The target is the DNA-binding transcriptional repressor MngR from Peptostreptococcus.

Target sequence: MAYVFDNNVPLYLQVIDIIKKKIISGDYQPGDQLESVRYLAGEFEINPNTIQRALSELENQRLLFSQRTRGRYVTEDTNLIKEERFKMSQVLIEESIKALYDLGFTNEDILDAYKKVLFKEGKDVN

Starting minibinder: MDEERKEALLRRIEDFAIEFGEKNPAAYILGNVLYSMFESGNISADEAERIIEEFEREFEELLQ

Backbone model:
Amino acid sequence: MAYVFDNNVPLYLQVIDIIKKKIISGDYQPGDQLESVRYLAGEFEINPNTIQRALSELENQRLLFSQRTRGRYVTEDTNLIKEERFKMSQVLIEESIKALYDLGFTNEDILDAYKKVLFKEGKDVN
Amino acid sequence: MDEERKEALLRRIEDFAIEFGEKNPAAYILGNVLYSMFESGNISADEAERIIEEFEREFEELLQ
């Protein structure tokens, strides 16, 4: 499967985003060993040095850690993962709410709209 | 606005979203919406406090 990258954004930042989302979503579980740099470079179809840079940055963010066997693992700090998920969600929700304010919706309108979608017929929340 | 109160309310809202959201994603999303409204200054501290208290009551059963 080929990933499609945005030419206007540095590749290593896009790789960081993809891997971070896999950690936050649980596709990578706490303590999981990541694939090798060579494997990931093949999967993303990009230079191994770019992958290495992305993984090093995720280590700086403490979402990955290294072992002496030269492998990288997902953090065991589940509170950090939850906090990062909240931060990424906040960015998306802030953008949505700002757009709704620009359309003239009030705070009550926005809260009611979210509640309606989230609790609609009670069958989508669980 | 009192900066200490603002920081305390933002923390309370974030804690609600994370803790209650483990069992009910609606709590997570609604808490995040309230956080964004208050952080951006679109609602007052008094109003944000009333809403978070309502959220905490609405989802209290999730703590059991």

All structures and binding outcomes here are computed predictions, with no experimental measurements behind them.

## Step 1: M37I

Met37, on the binder's second helix, rests against target Asn107, Ile110 and Leu111. Against the starting design, the initial reference, M37I is predicted to be worse. Isoleucine reaches target Ile97 but loses Ile110, suggesting that a longer, unbranched chain fits better. Only improvements are carried forward, so methionine stays.

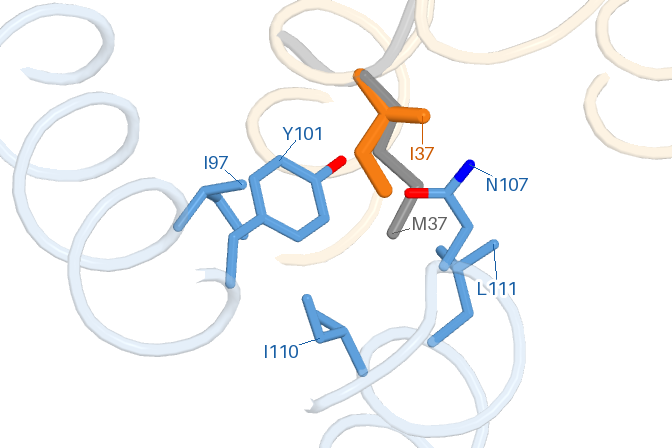
M37I near target Asn107, Ile110 and Leu111, with the old side chain gray, the new one orange and target residues blue. Only one of the repeated predictions is pictured each time, with dashes for its possible hydrogen bonds; the text counts only contacts that most of the models share.

## Step 2: N42R

The binder's loop residue Asn42 touches target Tyr101 and hydrogen-bonds through its backbone to Asn107. Relative to the reference, N42R leaves the predicted association about the same. Arginine keeps both interactions, plausibly because a backbone bond asks little of the side chain.

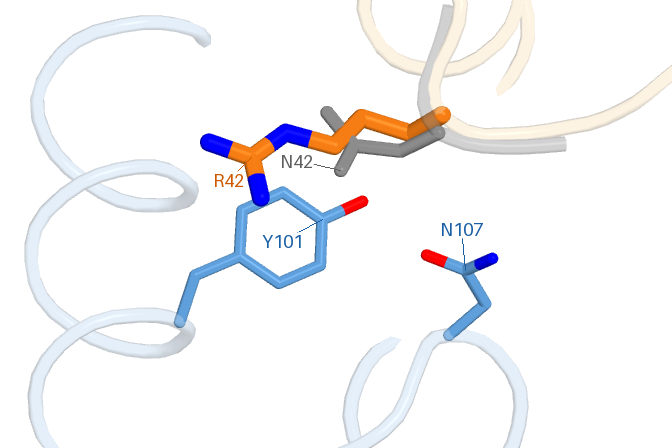
N42R beside target Tyr101 and Asn107.

## Step 3: E14F, Y28I and V33F

On the binder's first helix, Glu14 touches target Phe86. On its second, Tyr28 hydrogen-bonds to target Ser89 and the backbone of Arg85 and Phe86, while binder Val33 meets target Ile93, Ile97 and Tyr114. Together, the edits greatly weaken predicted binding. No reliable bound arrangement emerges, so no single edit can be blamed.

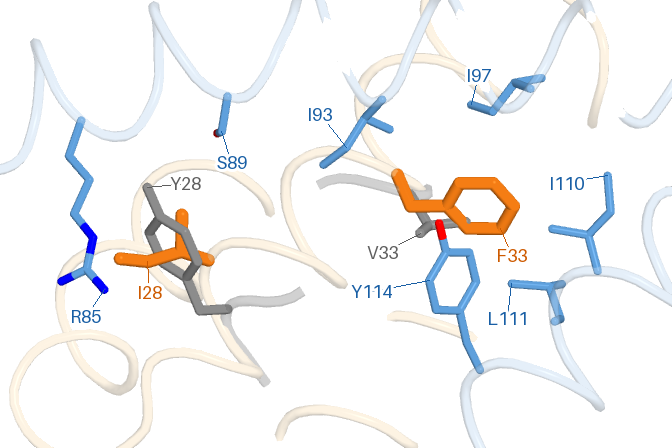
V33F and Y28I among target residues including Arg85, Ser89, Ile93 and Tyr114.

## Step 4: A17M

Ala17, on the binder's first helix, contacts target Phe86. A17M is computed to be about equivalent to the reference. Methionine finds no additional partner, which may explain why, while binder Asn32 trades packing against target Phe86 and Ser89 for a hydrogen bond to Ser89.

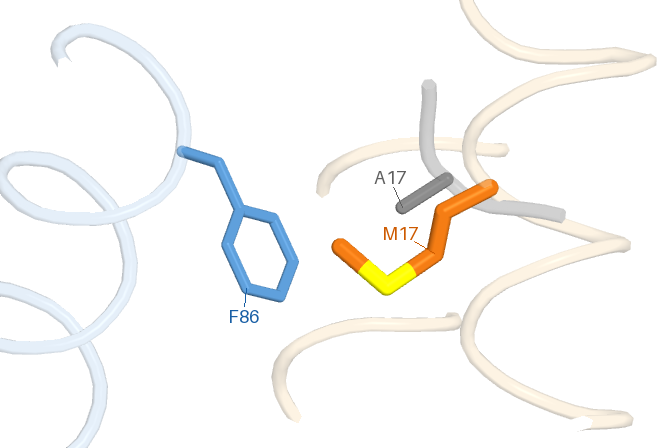
A17M beside target Phe86.

## Step 5: F59R

Phe59, on the binder's third helix, lies against target Phe119. Relative to the reference, F59R weakens the predicted association. Arginine makes no lasting target contact, so the likely cost is the lost aromatic pairing.

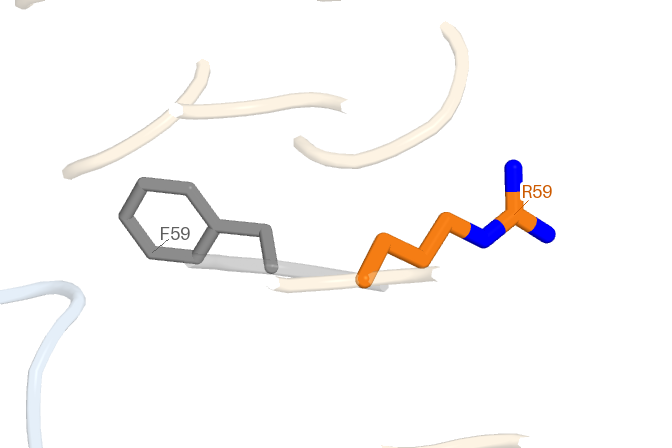
F59R, with the old binder overlaid on the new pose and no target residue near enough to draw.

## Step 6: I29L, E39A and I43M

In the binder's second helix, Ile29 touches target Tyr114 and Leu118, and Glu39 hydrogen-bonds to target Gln90 near the like-charged Glu94. Binder loop residue Ile43 meets target Asn107. The combination has no clear effect on predicted binding. Leu29 keeps only Leu118, Ala39 loses contact, and Met43 retains Asn107. New packing of binder Ile51 and Phe55 against target Leu111 and Lys115, with less charge repulsion, may offset the losses.

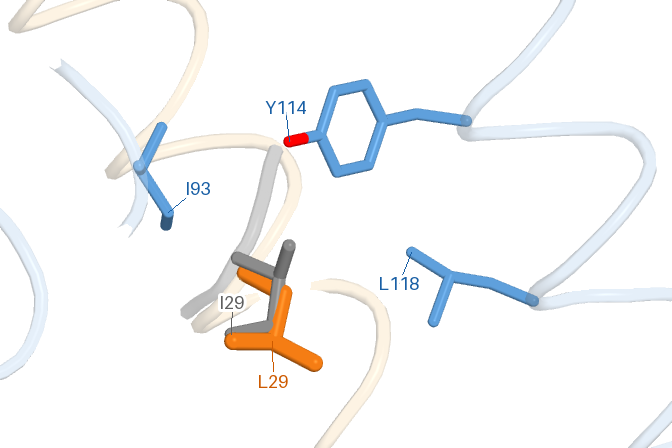
I29L near target Ile93, Tyr114 and Leu118.

## Step 7: V33M

Binder Val33 sits among target Ile93, Ile97 and Tyr114. V33M is predicted to fare worse than the reference. Methionine exchanges Ile93 for target Leu111, and binder Met37 loses target Ile110. The longer chain probably disturbs its neighbor's fit.

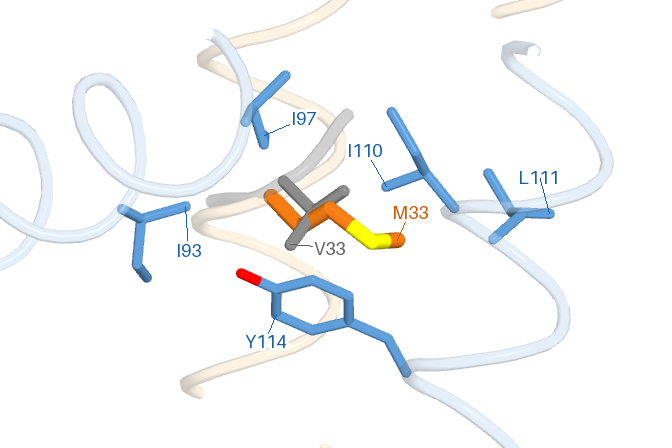
V33M among target Ile93, Ile97, Ile110, Leu111 and Tyr114.

## Step 8: N32E

Asn32, on the binder's second helix, contacts target Phe86, Ser89, Gln90 and Ile93. Relative to the reference, N32E scarcely alters the modelled association. Glutamate hydrogen-bonds to Ser89 and the Gln90 backbone, but the cost of removing water from its charge may cancel that gain.

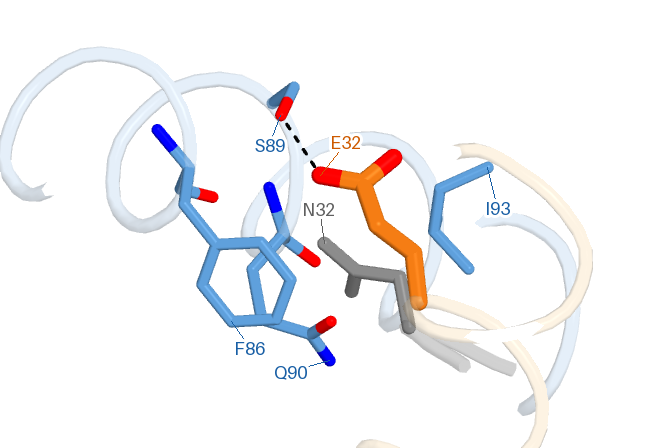
N32E facing target Phe86, Ser89, Gln90 and Ile93.

## Step 9: Y28F

Besides making its hydrogen bonds, binder Tyr28 leans on target Phe86 and Ser89. Y28F improves predicted binding and becomes the reference. Phenylalanine gives up the bonds and packs against target Arg85, Phe86 and Ser89, while binder Ile18 reaches target Glu83. The hydroxyl's bonds may not have repaid the cost of burying it.

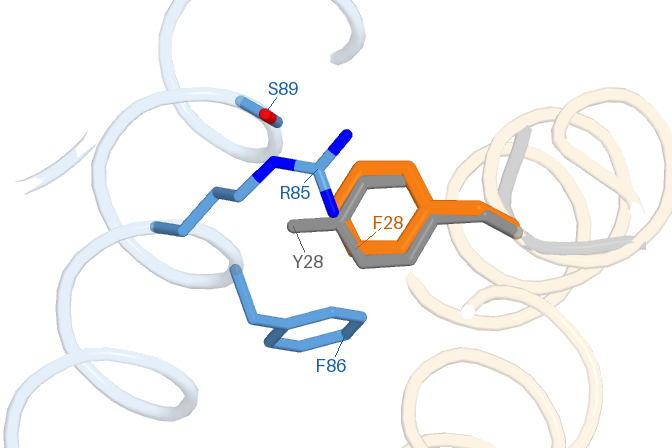
Y28F beside target Arg85, Phe86 and Ser89.

## Step 10: E14Y, N32A and L62R

Binder Glu14 touches target Phe86, and binder Asn32 meets target Phe86, Ser89, Gln90 and Ile93. Leu62, on the binder's third helix, has no stable partner. The trio is predicted to be better than the reference and replaces it. Tyr14 spans target Glu83 and Phe86, Ala32 touches only Phe86, and Arg62 reaches target Phe119. Added packing or reduced crowding could be responsible, but the contributions cannot be separated.

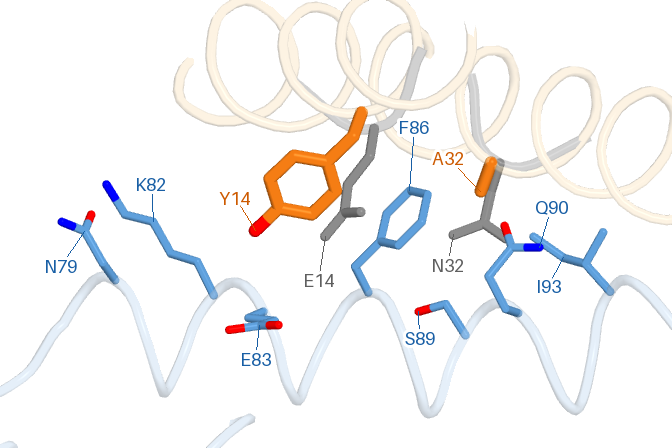
N32A and E14Y near target residues including Glu83, Phe86 and Gln90.

## Step 11: M37Q

Binder Met37 still lies against target Asn107, Ile110 and Leu111. Relative to the reference, M37Q weakens the computed association. Glutamine hydrogen-bonds to the Asn107 backbone but loses the packing, and binder Arg62 leaves target Phe119. Taken with M37I, this suggests that the site needs both reach and nonpolar character.

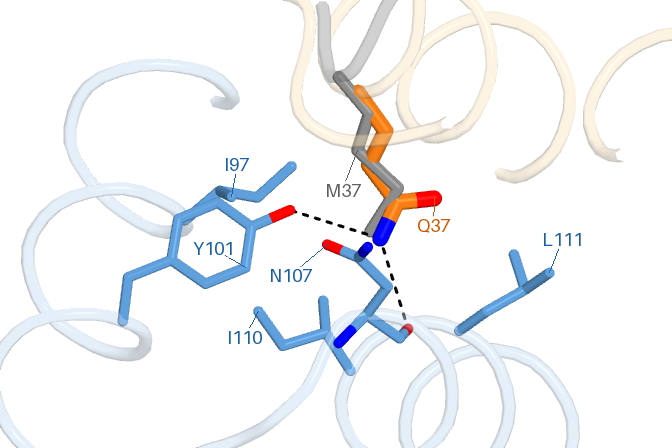
M37Q near target Asn107, Ile110 and Leu111.

## Step 12: A17I

Binder Ala17 presents its methyl group to target Phe86. A17I weakens predicted binding. Isoleucine still touches Phe86, but binder Ala32 no longer does, binder Ile51 loses target Leu111, and the salt bridge from binder Glu58 to target Lys115 disappears. Since methionine is tolerated in an earlier reference, branching near the backbone may matter more than size.

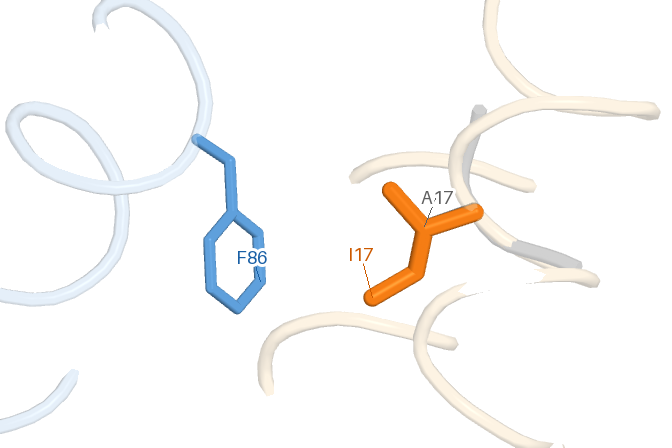
A17I beside target Phe86.

## Step 13: S36W

Ser36, on the binder's second helix, only grazes target Gln90, Ile93, Glu94 and Ile97. S36W is predicted to roughly match the reference. Tryptophan covers target Ile93, Glu94, Ile97, Lys98 and Tyr101, while binder Tyr35 loses target Gln90. The contacts do not readily explain why the wider coverage brings no gain.

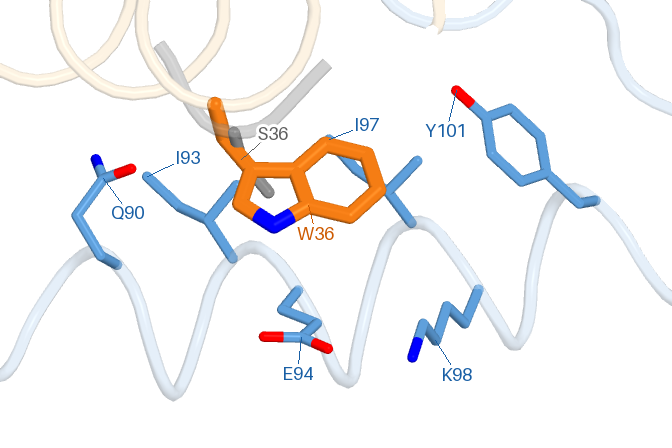
S36W near target Ile93, Glu94, Ile97, Lys98 and Tyr101.

## Step 14: F28A

The ring of binder Phe28 rests on target Arg85, Phe86 and Ser89. Relative to the reference, F28A weakens the predicted association. Alanine holds none of these contacts, and binder Ala32 also loses Phe86, which supports the ring as the useful part of this residue.

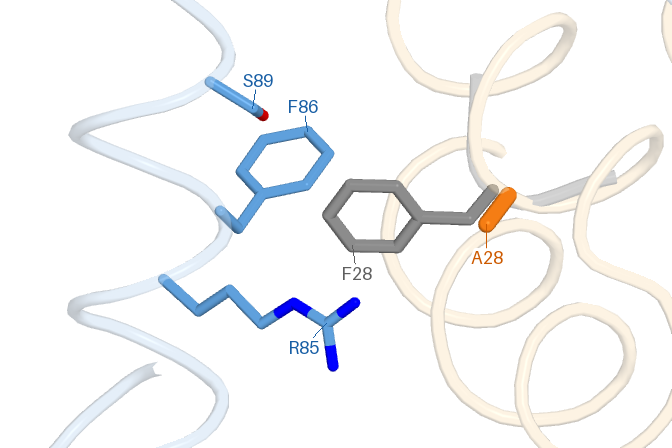
F28A beside target Arg85, Phe86 and Ser89.

## Step 15: A32G

Binder Ala32 touches only target Phe86. A32G improves predicted binding and becomes the reference. Glycine gives up that contact and forms a backbone hydrogen bond to target Gln90. Although glycine usually destabilizes helices, here it may permit a closer approach. The bond alone is an unlikely explanation, as it also appears with M37Q, S36W and F28A.

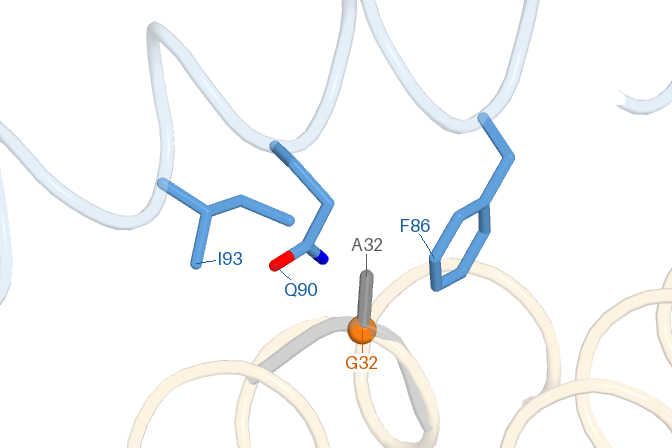
A32G facing target Phe86, Gln90 and Ile93.

## Step 16: L30R

Leu30, on the binder's second helix, nestles against target Tyr114, Lys115 and Leu118. L30R is predicted to be far worse than the reference. No dependable complex emerges, but a positive charge probably suits neither this largely nonpolar patch nor Lys115.

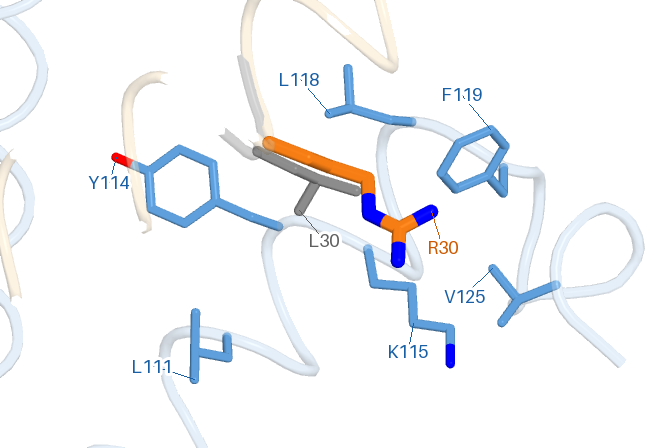
L30R near target Tyr114, Lys115, Leu118 and Phe119.

## Step 17: G32M

Binder Gly32 hydrogen-bonds through its backbone to target Gln90. Relative to the reference, G32M greatly weakens the predicted association. Methionine loses that bond while contacting target Phe86, Ser89, Gln90 and Ile93, and binder Glu39 gains a bond to Gln90. The bulk may prevent the close approach that glycine allows.

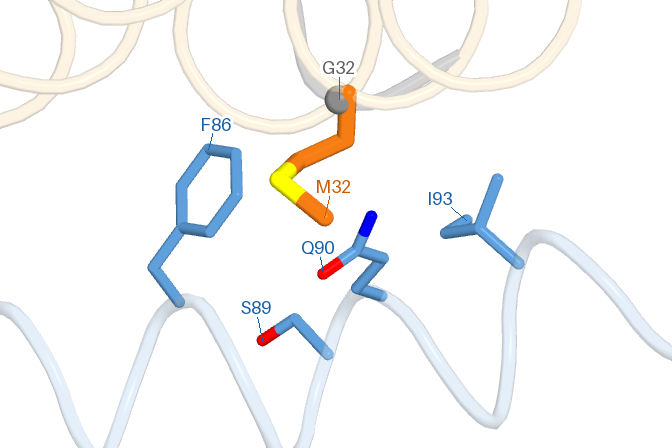
G32M facing target Phe86, Ser89, Gln90 and Ile93.

## The resulting design

The best design comes from step 15 and carries E14Y, Y28F, N32G and L62R. It is predicted to bind far better than the start, with a confidently modelled interface.

Final sequence: MDEERKEALLRRIYDFAIEFGEKNPAAFILGGVLYSMFESGNISADEAERIIEEFEREFEERLQ

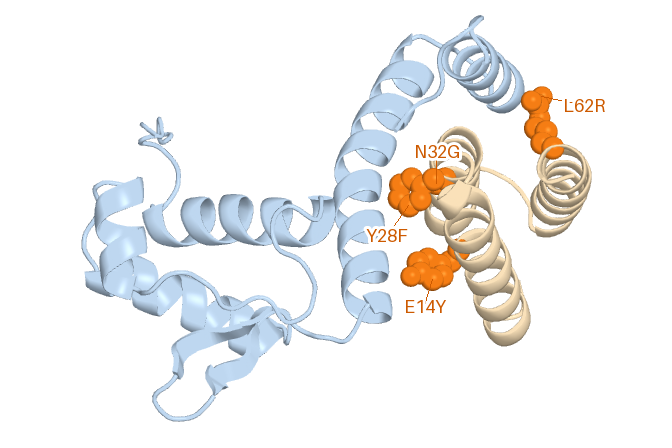
The final complex, with the target pale blue, the binder pale orange and side chains that differ from the start as orange spheres.

## What MngR asks of a binder

The predictions favor an interface carried by the binder's second helix. Position 28 prefers phenylalanine, lying against target Arg85, Phe86 and Ser89, and position 32 does best as glycine beside target Gln90. Nonpolar binder residues Ile29, Leu30, a compact Val33 and a flexible Met37 cover the patch formed by target Ile97, Ile110, Leu111, Tyr114 and Leu118. On the flanks, binder Tyr14 and a small Ala17 meet target Phe86, while binder Phe59 supplies an aromatic partner for target Phe119.

The predictions disfavor arginine at binder positions 30 and 59, methionine at 32 and 33, isoleucine at 17 and 37, glutamine at 37, and loss of the ring at 28. Extra contacts or hydrogen bonds alone, as with S36W and N32E, bring no expected gain: the models favor nonpolar side chains sized to the space available.